The target is an actinomycete PPOX class F420-dependent enzyme: MVELNALVRARLAAPNFWHLATVNPDGSPQVTPMWVDVEGDHVMFNTSRGRVKEENLRRDPRVSLSCVAPENPYDRVEIRGRVVRFVEGDEAERCMDRLAKKYVGTDRYEWLVPGEQRVMVLVEPTRVRHVVGVEPFRPGILP

The starting nanobody, numbered sequentially along its chain: DVQLVESGGGLVQPGGSLRLSCAASESISGINILAWYRQGPGEQRELVAVILRSGRSFYADSVKGRFTISRDNAKNMVYLLMSNLRPEDTAVYYCNRGTPLPWGQGTQVTVSS

Predicted starting complex, target first:
Amino acid sequence: MVELNALVRARLAAPNFWHLATVNPDGSPQVTPMWVDVEGDHVMFNTSRGRVKEENLRRDPRVSLSCVAPENPYDRVEIRGRVVRFVEGDEAERCMDRLAKKYVGTDRYEWLVPGEQRVMVLVEPTRVRHVVGVEPFRPGILP
Amino acid sequence: DVQLVESGGGLVQPGGSLRLSCAASESISGINILAWYRQGPGEQRELVAVILRSGRSFYADSVKGRFTISRDNAKNMVYLLMSNLRPEDTAVYYCNRGTPLPWGQGTQVTVSS
Repeated sequence: MVELNALVRARLAAPNFWHLATVNPDGSPQVTPMWVDVEGDHVMFNTSRGRVKEENLRRDPRVSLSCVAPENPYDRVEIRGRVVRFVEGDEAERCMDRLAKKYVGTDRYEWLVPGEQRVMVLVEPTRVRHVVGVEPFRPGILP
Repeated sequence: DVQLVESGGGLVQPGGSLRLSCAASESISGINILAWYRQGPGEQRELVAVILRSGRSFYADSVKGRFTISRDNAKNMVYLLMSNLRPEDTAVYYCNRGTPLPWGQGTQVTVSS
């Protein structure tokens, strides 16, 4: 397990979009954008039963996550990790409501599909890279 | 272009307290991640604490339980309340964003008997 420092925790806790990579049955990658947060020492996200990423992770727990800062595309965080827990039922639904509050400002997630089962996924980080390659981009500086 | 100006540093005895202030030239209500950093003599600048627009905050292990970051969006201020200060907290303290803008002059905190 690798510890998440305070700035990486803040990047996860703020309403940034992260690209999540999972492994398909044939070994090829799948990458999709996700709402995320940090729970204790874990990266957290929410999905539903039957989604490709959900099925991928139950078969192969390896994940990679990537995020760039909205104000500087050269300020980036990469997290490699493994899924350590799937949570279902009321807790997963409350988790989805918390994510909706963070990302879109509503008290509840308003796009539930009848019969859909939410899954809260907890990821243990195994490698973290935070790279700031250049000064923040400013309007009028580039040619 | 937001300007962030640090103040409130000074000389304090071990075990003492100080509150640092960071005044912003423009509204900070739209800035998600604000942070305090510090740089001690001969050291690299290190992250001390961060606070999100929501008020959620995170701390370096070396200051957990002793320092509290806060923000007042109405006054365009960020604060760092430092308690139980130790000589190793001696540093120039800087306020900045999570993705840093150019650094200001900072404010010196010296913990010495």

All structures and binding effects described here are computed predictions, and none has been measured.

## Position 58

What happens with F58E, which puts a charge in place of a CDR2 ring resting on the target's Ala6, Arg9, Ala10, Ala13 and Val38? The variant ranks far lower than the starting design, and no reliable binding arrangement emerges. Glutamate probably cannot cover this largely nonpolar patch as phenylalanine does, even with Arg9 nearby.

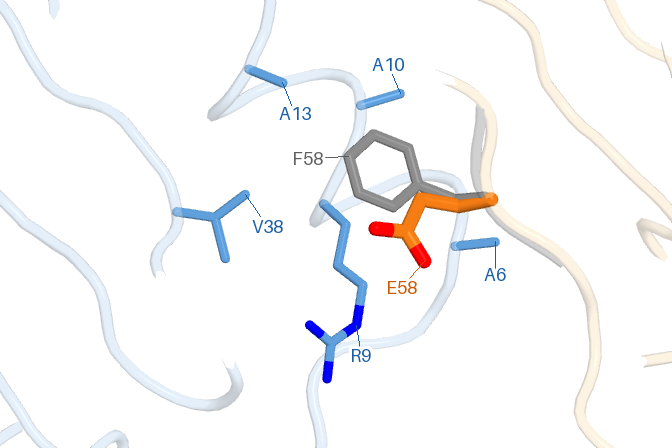
F58E is laid onto the earlier pose beside target Ala6, Arg9, Ala10, Ala13 and Val38, with the old side chain gray, the new one orange and the target blue. These views use one predicted model apiece and draw its polar contacts as dashes; a bond that most other predictions lack is treated as absent in the text.

## Position 30

Does G30N matter, given that this CDR1 glycine has no lasting contact with the target? The ranking is essentially unchanged, so the starting design remains the current lead. The asparagine finds no steady partner either.

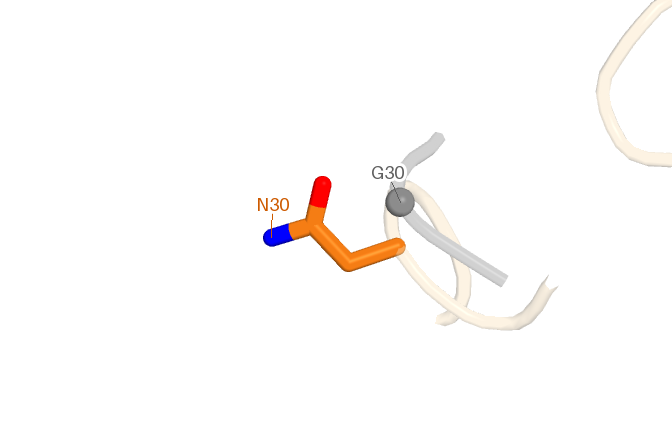
G30N is shown with no target residue close enough to draw.

## Position 98

What does G98P do in CDR3, where glycine only grazes the target's Leu7 and Asp75? It is predicted to impair binding. Proline settles against Leu7, but the binder's Arg97 loses its salt bridge to Glu71, and Thr99 stops packing against Asp75. In this setting, a stiffer backbone may pull its neighbors out of place.

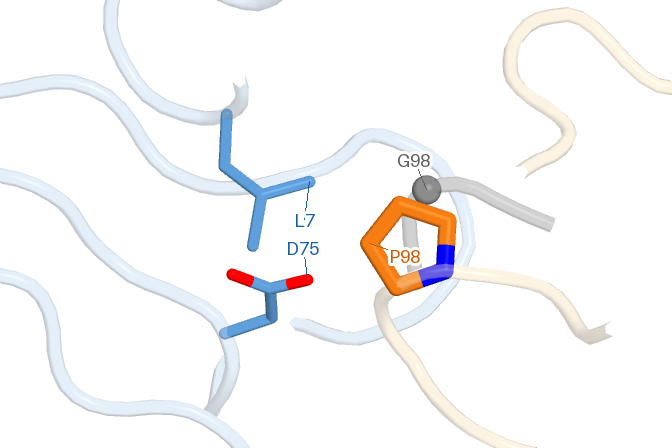
G98P is shown with target Leu7 and Asp75.

## Positions 33 and 99

How does I33L/T99Y fare? Ile33 in CDR1 touches the target's Ala10 and Ala14, while Thr99 in CDR3 lies against Glu71, Asn72 and Asp75 and hydrogen-bonds to Asp75.

The variant is a much poorer predicted binder, with no dependable pose. Tyrosine may be too large to reproduce threonine's polar fit, though the pair does not separate the mutations' effects.

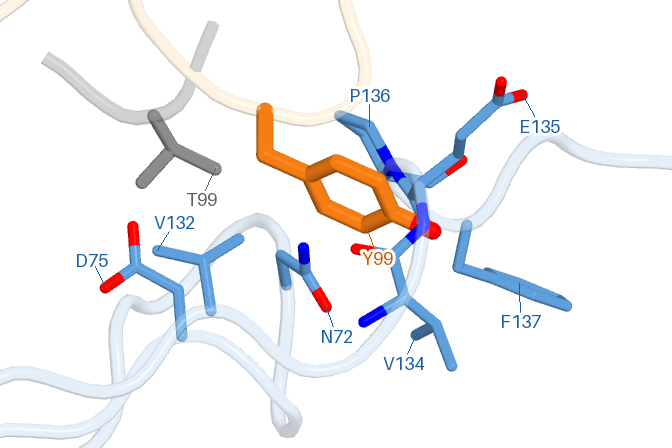
T99Y is laid onto the earlier pose near target Asn72, Asp75, Val132 and Phe137.

## Positions 33, 98 and 99

What about I33L/G98P/T99Y? It alters Ile33 on the target's Ala10 and Ala14, Gly98 near Leu7 and Asp75, and Thr99 on Glu71, Asn72 and Asp75.

This combination also ranks far worse and cannot be placed with confidence. Adding proline evidently does not rescue the preceding pair.

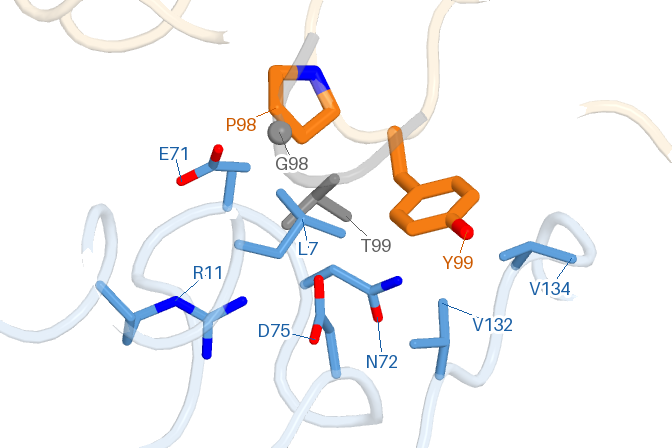
T99Y and G98P are shown with target Leu7, Glu71, Asn72 and Asp75.

## Positions 99 and 100

How does CDR3 respond to T99Y/P100V, which replaces the threonine bonded to the target's Asp75 and a proline with no steady contact? The variant underperforms badly in silico, and its placement is uncertain. T99Y is the common thread with the previous two variants, which makes it the likelier cause.

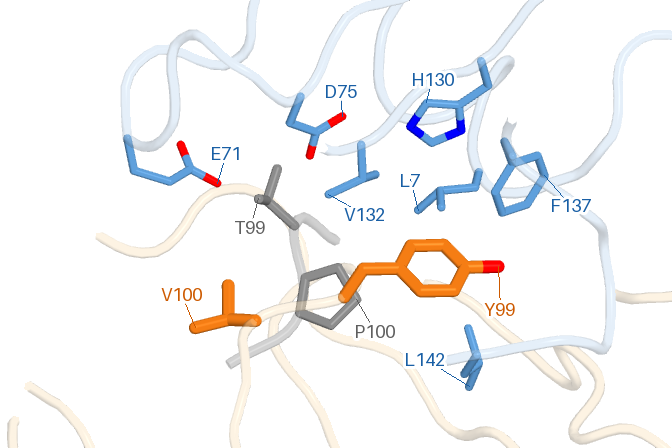
T99Y and P100V are shown with target Glu71, Asp75, His130 and Val132.

## Positions 50, 59 and 102

What comes of V50I/Y59K/P102L? In CDR2, Val50 sits on the target's Ala6, Leu7 and Ala10, and Tyr59 brushes Ala6. Pro102 in CDR3 has no regular partner.

The variant ranks far below the current lead, without a credible pose. Isoleucine might crowd the target helix, but any of these mutations could be responsible.

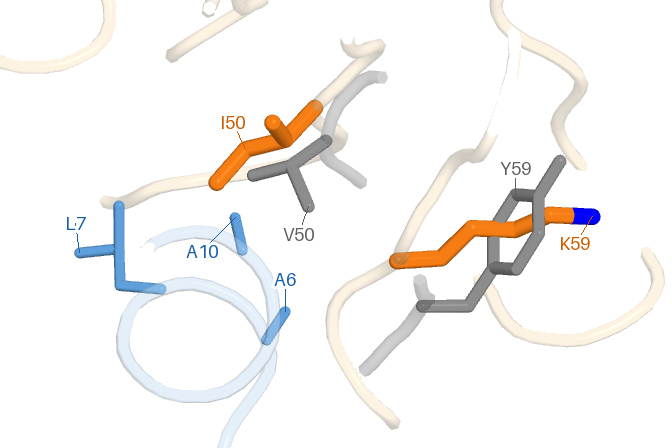
V50I and Y59K are shown with target Ala6, Leu7 and Ala10.

## Position 99

What if T99L alone replaces the threonine lying against the target's Glu71, Asn72 and Asp75? It is predicted to impair binding severely, and no convincing complex forms. Leucine is larger and has no hydroxyl to offer Asp75, which suggests that this spot favors a small hydrogen-bonding side chain.

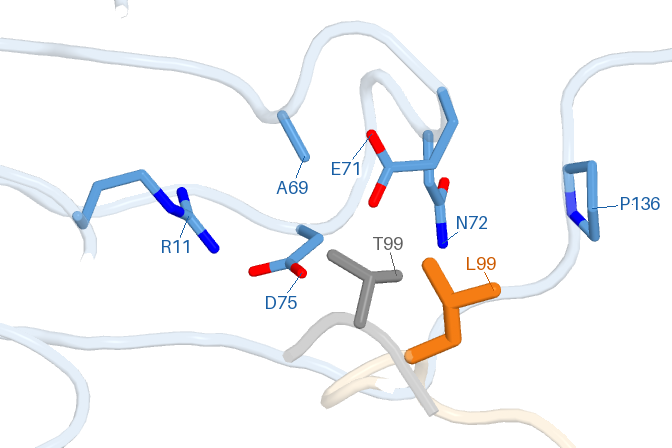
T99L is shown with target Glu71, Asn72 and Asp75.

## Positions 33, 52 and 100

Where does I33L/L52V/P100V land? Ile33 touches the target's Ala10 and Ala14, Leu52 in CDR2 covers Ala10, Ala13 and Ala14, and Pro100 has no steady contact.

The variant ranks higher and becomes the current lead, carrying all three mutations forward. Leu33 retains only Ala10, Val52 keeps the same alanines, and Val100 meets Glu71. The pose shifts, and Thr99 gains side-chain and backbone hydrogen bonds to Asn72 and contact with Val132. Packing is lost between binder Arg56 and Ala13, Phe58 and Val38, and Thr99 and Glu71. Better seating of Thr99 may explain the gain, but no single mutation can be credited.

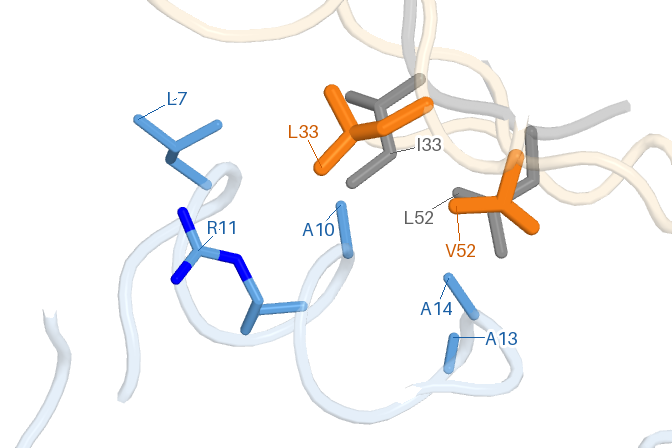
L52V and I33L are shown with target Ala10, Ala13 and Ala14.

## Positions 32, 56 and 59

What is the effect of N32G/R56L/Y59A? Asn32 in CDR1 leans on the target's Pro15, Arg56 in CDR2 forms a salt bridge with Asp37, and Tyr59 skims Ala6.

The result is a far poorer predicted binder with no trustworthy pose. Leucine cannot pair with Asp37 and glycine has no side chain to lay on Pro15, so either loss could contribute, as could the smaller residue at 59.

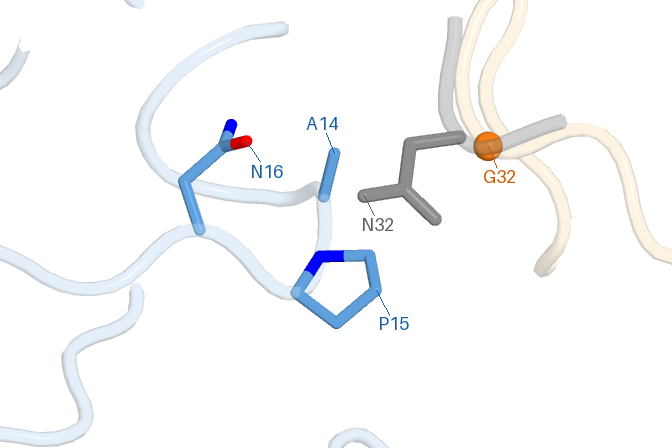
N32G is shown with target Ala14, Pro15 and Asn16.

## Position 99 in the shifted pose

How does T99Y do alone, now that Thr99 hydrogen-bonds to the target's Asn72 and Asp75 and packs against Asp75 and Val132? It ranks lower than the current lead. Tyrosine touches Leu7 and Val132 and keeps the backbone bond to Asn72, but the side-chain hydrogen bonds disappear. Nonpolar contact seems a poor trade for them.

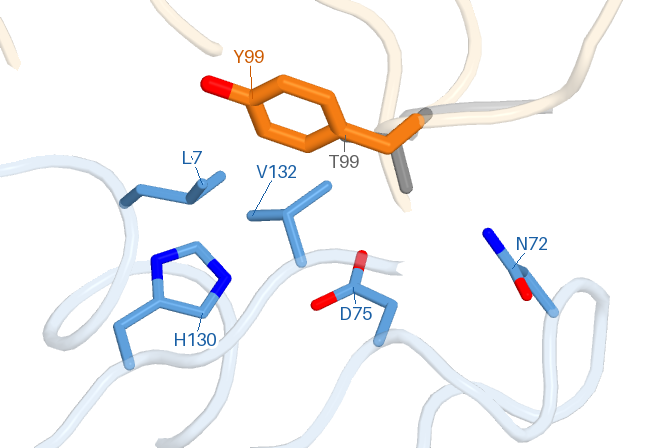
T99Y is shown with target Leu7, Asn72, Asp75 and Val132.

## Positions 32, 59 and 99

What follows from N32Y/Y59N/T99V? Asn32 rests on the target's Pro15, Tyr59 lightly touches Ala6, and Thr99 bonds to Asn72 and Asp75.

The variant ranks much worse, and its pose is unresolved. Valine resembles threonine in shape but lacks its hydroxyl, which fits a need for hydrogen bonding here, although the other mutations may also be costly.

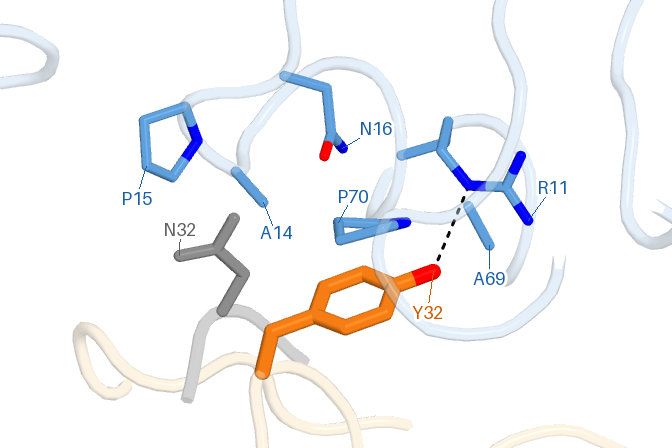
N32Y is shown with target Ala14, Pro15, Asn16 and Pro70.

## Positions 99 and 101

And T99Y/L101G, which replaces the threonine bonded to the target's Asn72 and Asp75 along with a CDR3 leucine that has no steady partner? It underperforms the current lead in silico. Tyr99 lies against Glu71, Asn72 and Asp75 without hydrogen-bonding to them, Gly101 grazes Glu135, and Val100 picks up Val132. Again, packing apparently fails to replace threonine's bonds.

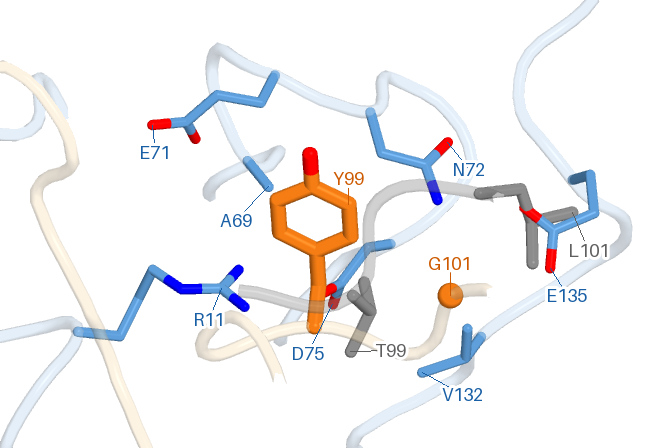
T99Y and L101G are shown with target Glu71, Asn72, Asp75 and Glu135.

## Positions 98 and 101

Can G98P/L101G make a difference when neither Gly98 nor Leu101 steadily touches the target in the current lead? The pair is predicted to improve binding, and both mutations are kept. Pro98 packs against the target's Leu7, while Gly101 stays free of lasting contacts. The binder's Val50 also gains contact with Leu7, and Phe58 with Val38.

G98P alone ranked lower in the starting design, so its effect probably depends on context. The shifted pose or the flexibility of Gly101 may let the loop accommodate proline.

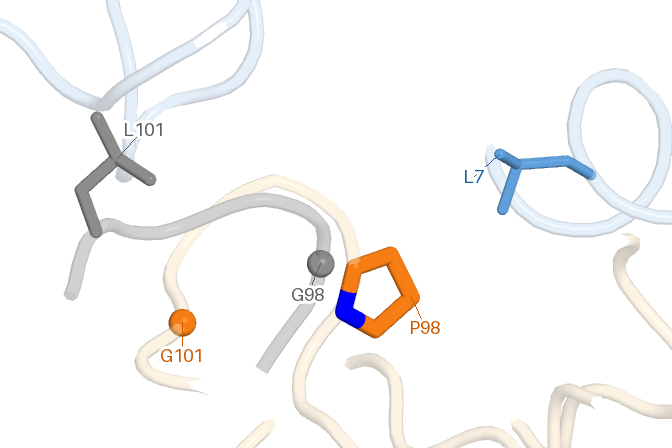
G98P and L101G are shown with target Leu7.

## Position 54

What does S54D bring to CDR2, where serine has no steady target contact? The variant ranks better and takes over as the current lead. Asp54 itself only brushes the target's Ala13, but the binder's Arg56 now packs against Ala13 and hydrogen-bonds to its backbone instead of Val38's. Arg56 also comes near the like-charged Lys102, while Val50 loses Leu7 and Phe58 loses Val38. Aspartate may help position Arg56, but these mixed changes do not clearly explain the gain.

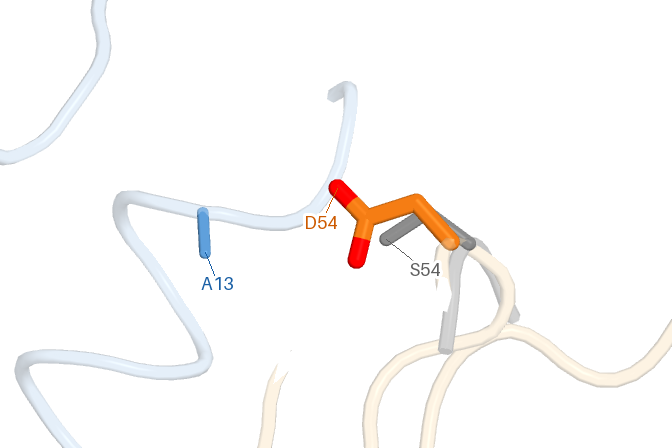
S54D is shown with target Ala13.

## Positions 97 and 99

How does R97L/T99M compare? In CDR3, Arg97 by now only just reaches the target's Glu71, while Thr99 packs against and hydrogen-bonds to Asn72 and Asp75.

The variant ranks far lower. Leu97 has no steady contact, and Met99 merely skims Glu71 and Asn72. Losing threonine's bonds is a plausible cause, though removing a positive charge near this acidic patch may add to it.

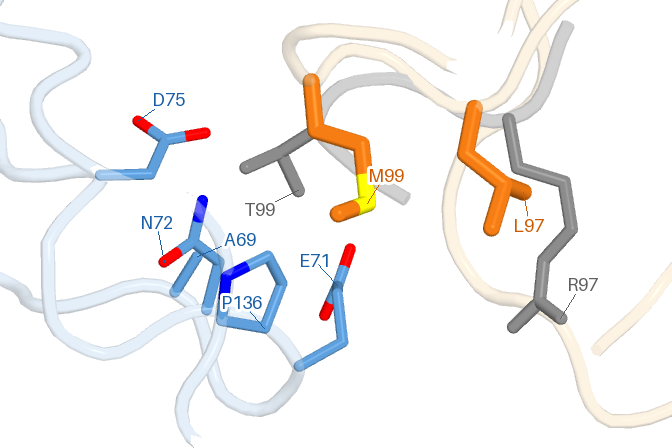
T99M and R97L are shown with target Glu71, Asn72 and Asp75.

## Positions 33, 98 and 100

What happens when L33I/P98G/V100P restores the starting residues at these sites? Leu33 currently touches the target's Ala10, Pro98 touches Leu7, and Val100 touches Glu71.

The variant is a poorer predicted binder. Ile33 adds Ala14, Pro100 meets Val132 and Arg97 regains its salt bridge to Glu71, but Gly98 only grazes Leu7, Arg11 and Asp75. The recovered contacts apparently count for less than what the replaced residues supply together.

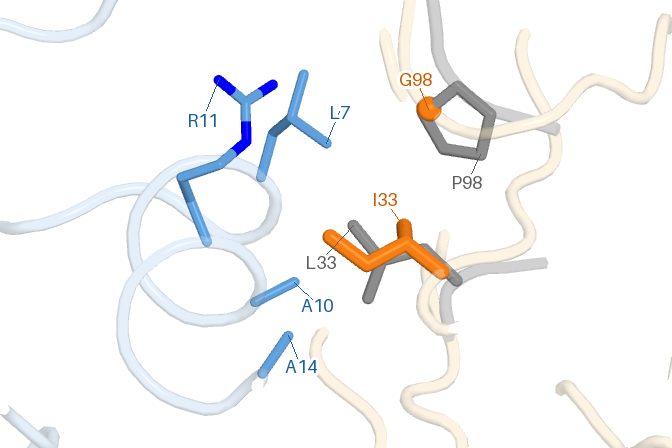
L33I and P98G are shown with target Leu7, Ala10, Arg11 and Ala14.

## What the target favors

The best design carries I33L/L52V/S54D/G98P/P100V/L101G and ranks far higher than the start, with a confidently predicted interface: DVQLVESGGGLVQPGGSLRLSCAASESISGINLLAWYRQGPGEQRELVAVIVRDGRSFYADSVKGRFTISRDNAKNMVYLLMSNLRPEDTAVYYCNRPTVGPWGQGTQVTVSS

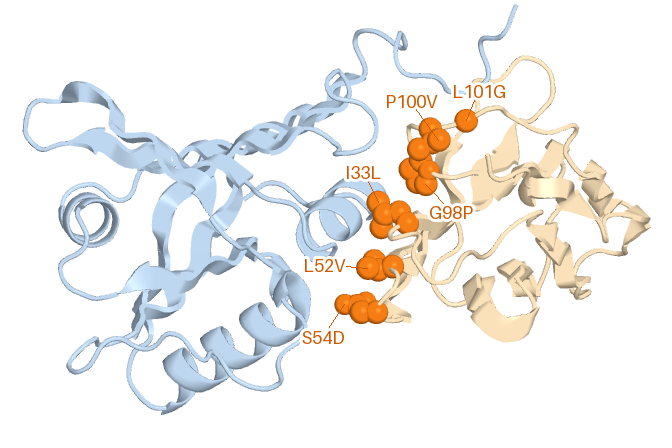
The whole final complex is shown with the target pale blue, the binder pale orange and the side chains that differ from the start as orange spheres.

The predictions favor nonpolar cover over the target's Ala6, Leu7, Ala10, Ala13 and Ala14, a mostly helical stretch. The binder supplies it through Leu33, framework Leu47, Val50, Val52, Pro98 and the ring of Phe58, with Asn32 resting on neighboring Pro15.

Beside this patch, they favor a small hydrogen-bonding side chain at binder position 99, where threonine engages the target's Asn72 and Asp75, with Val100 alongside on Glu71. Arg56 provides a positive partner for Asp37, although it is never mutated alone. Aspartate is preferred to serine at 54, and proline at 98 is favored only in the later design, together with Gly101.

The clearest things to avoid are a negative charge in place of Phe58 and a bulky or nonpolar replacement for Thr99. Variants that change binder positions 32, 50 or 59 also rank poorly, but always alongside other mutations, so those cautions are less certain.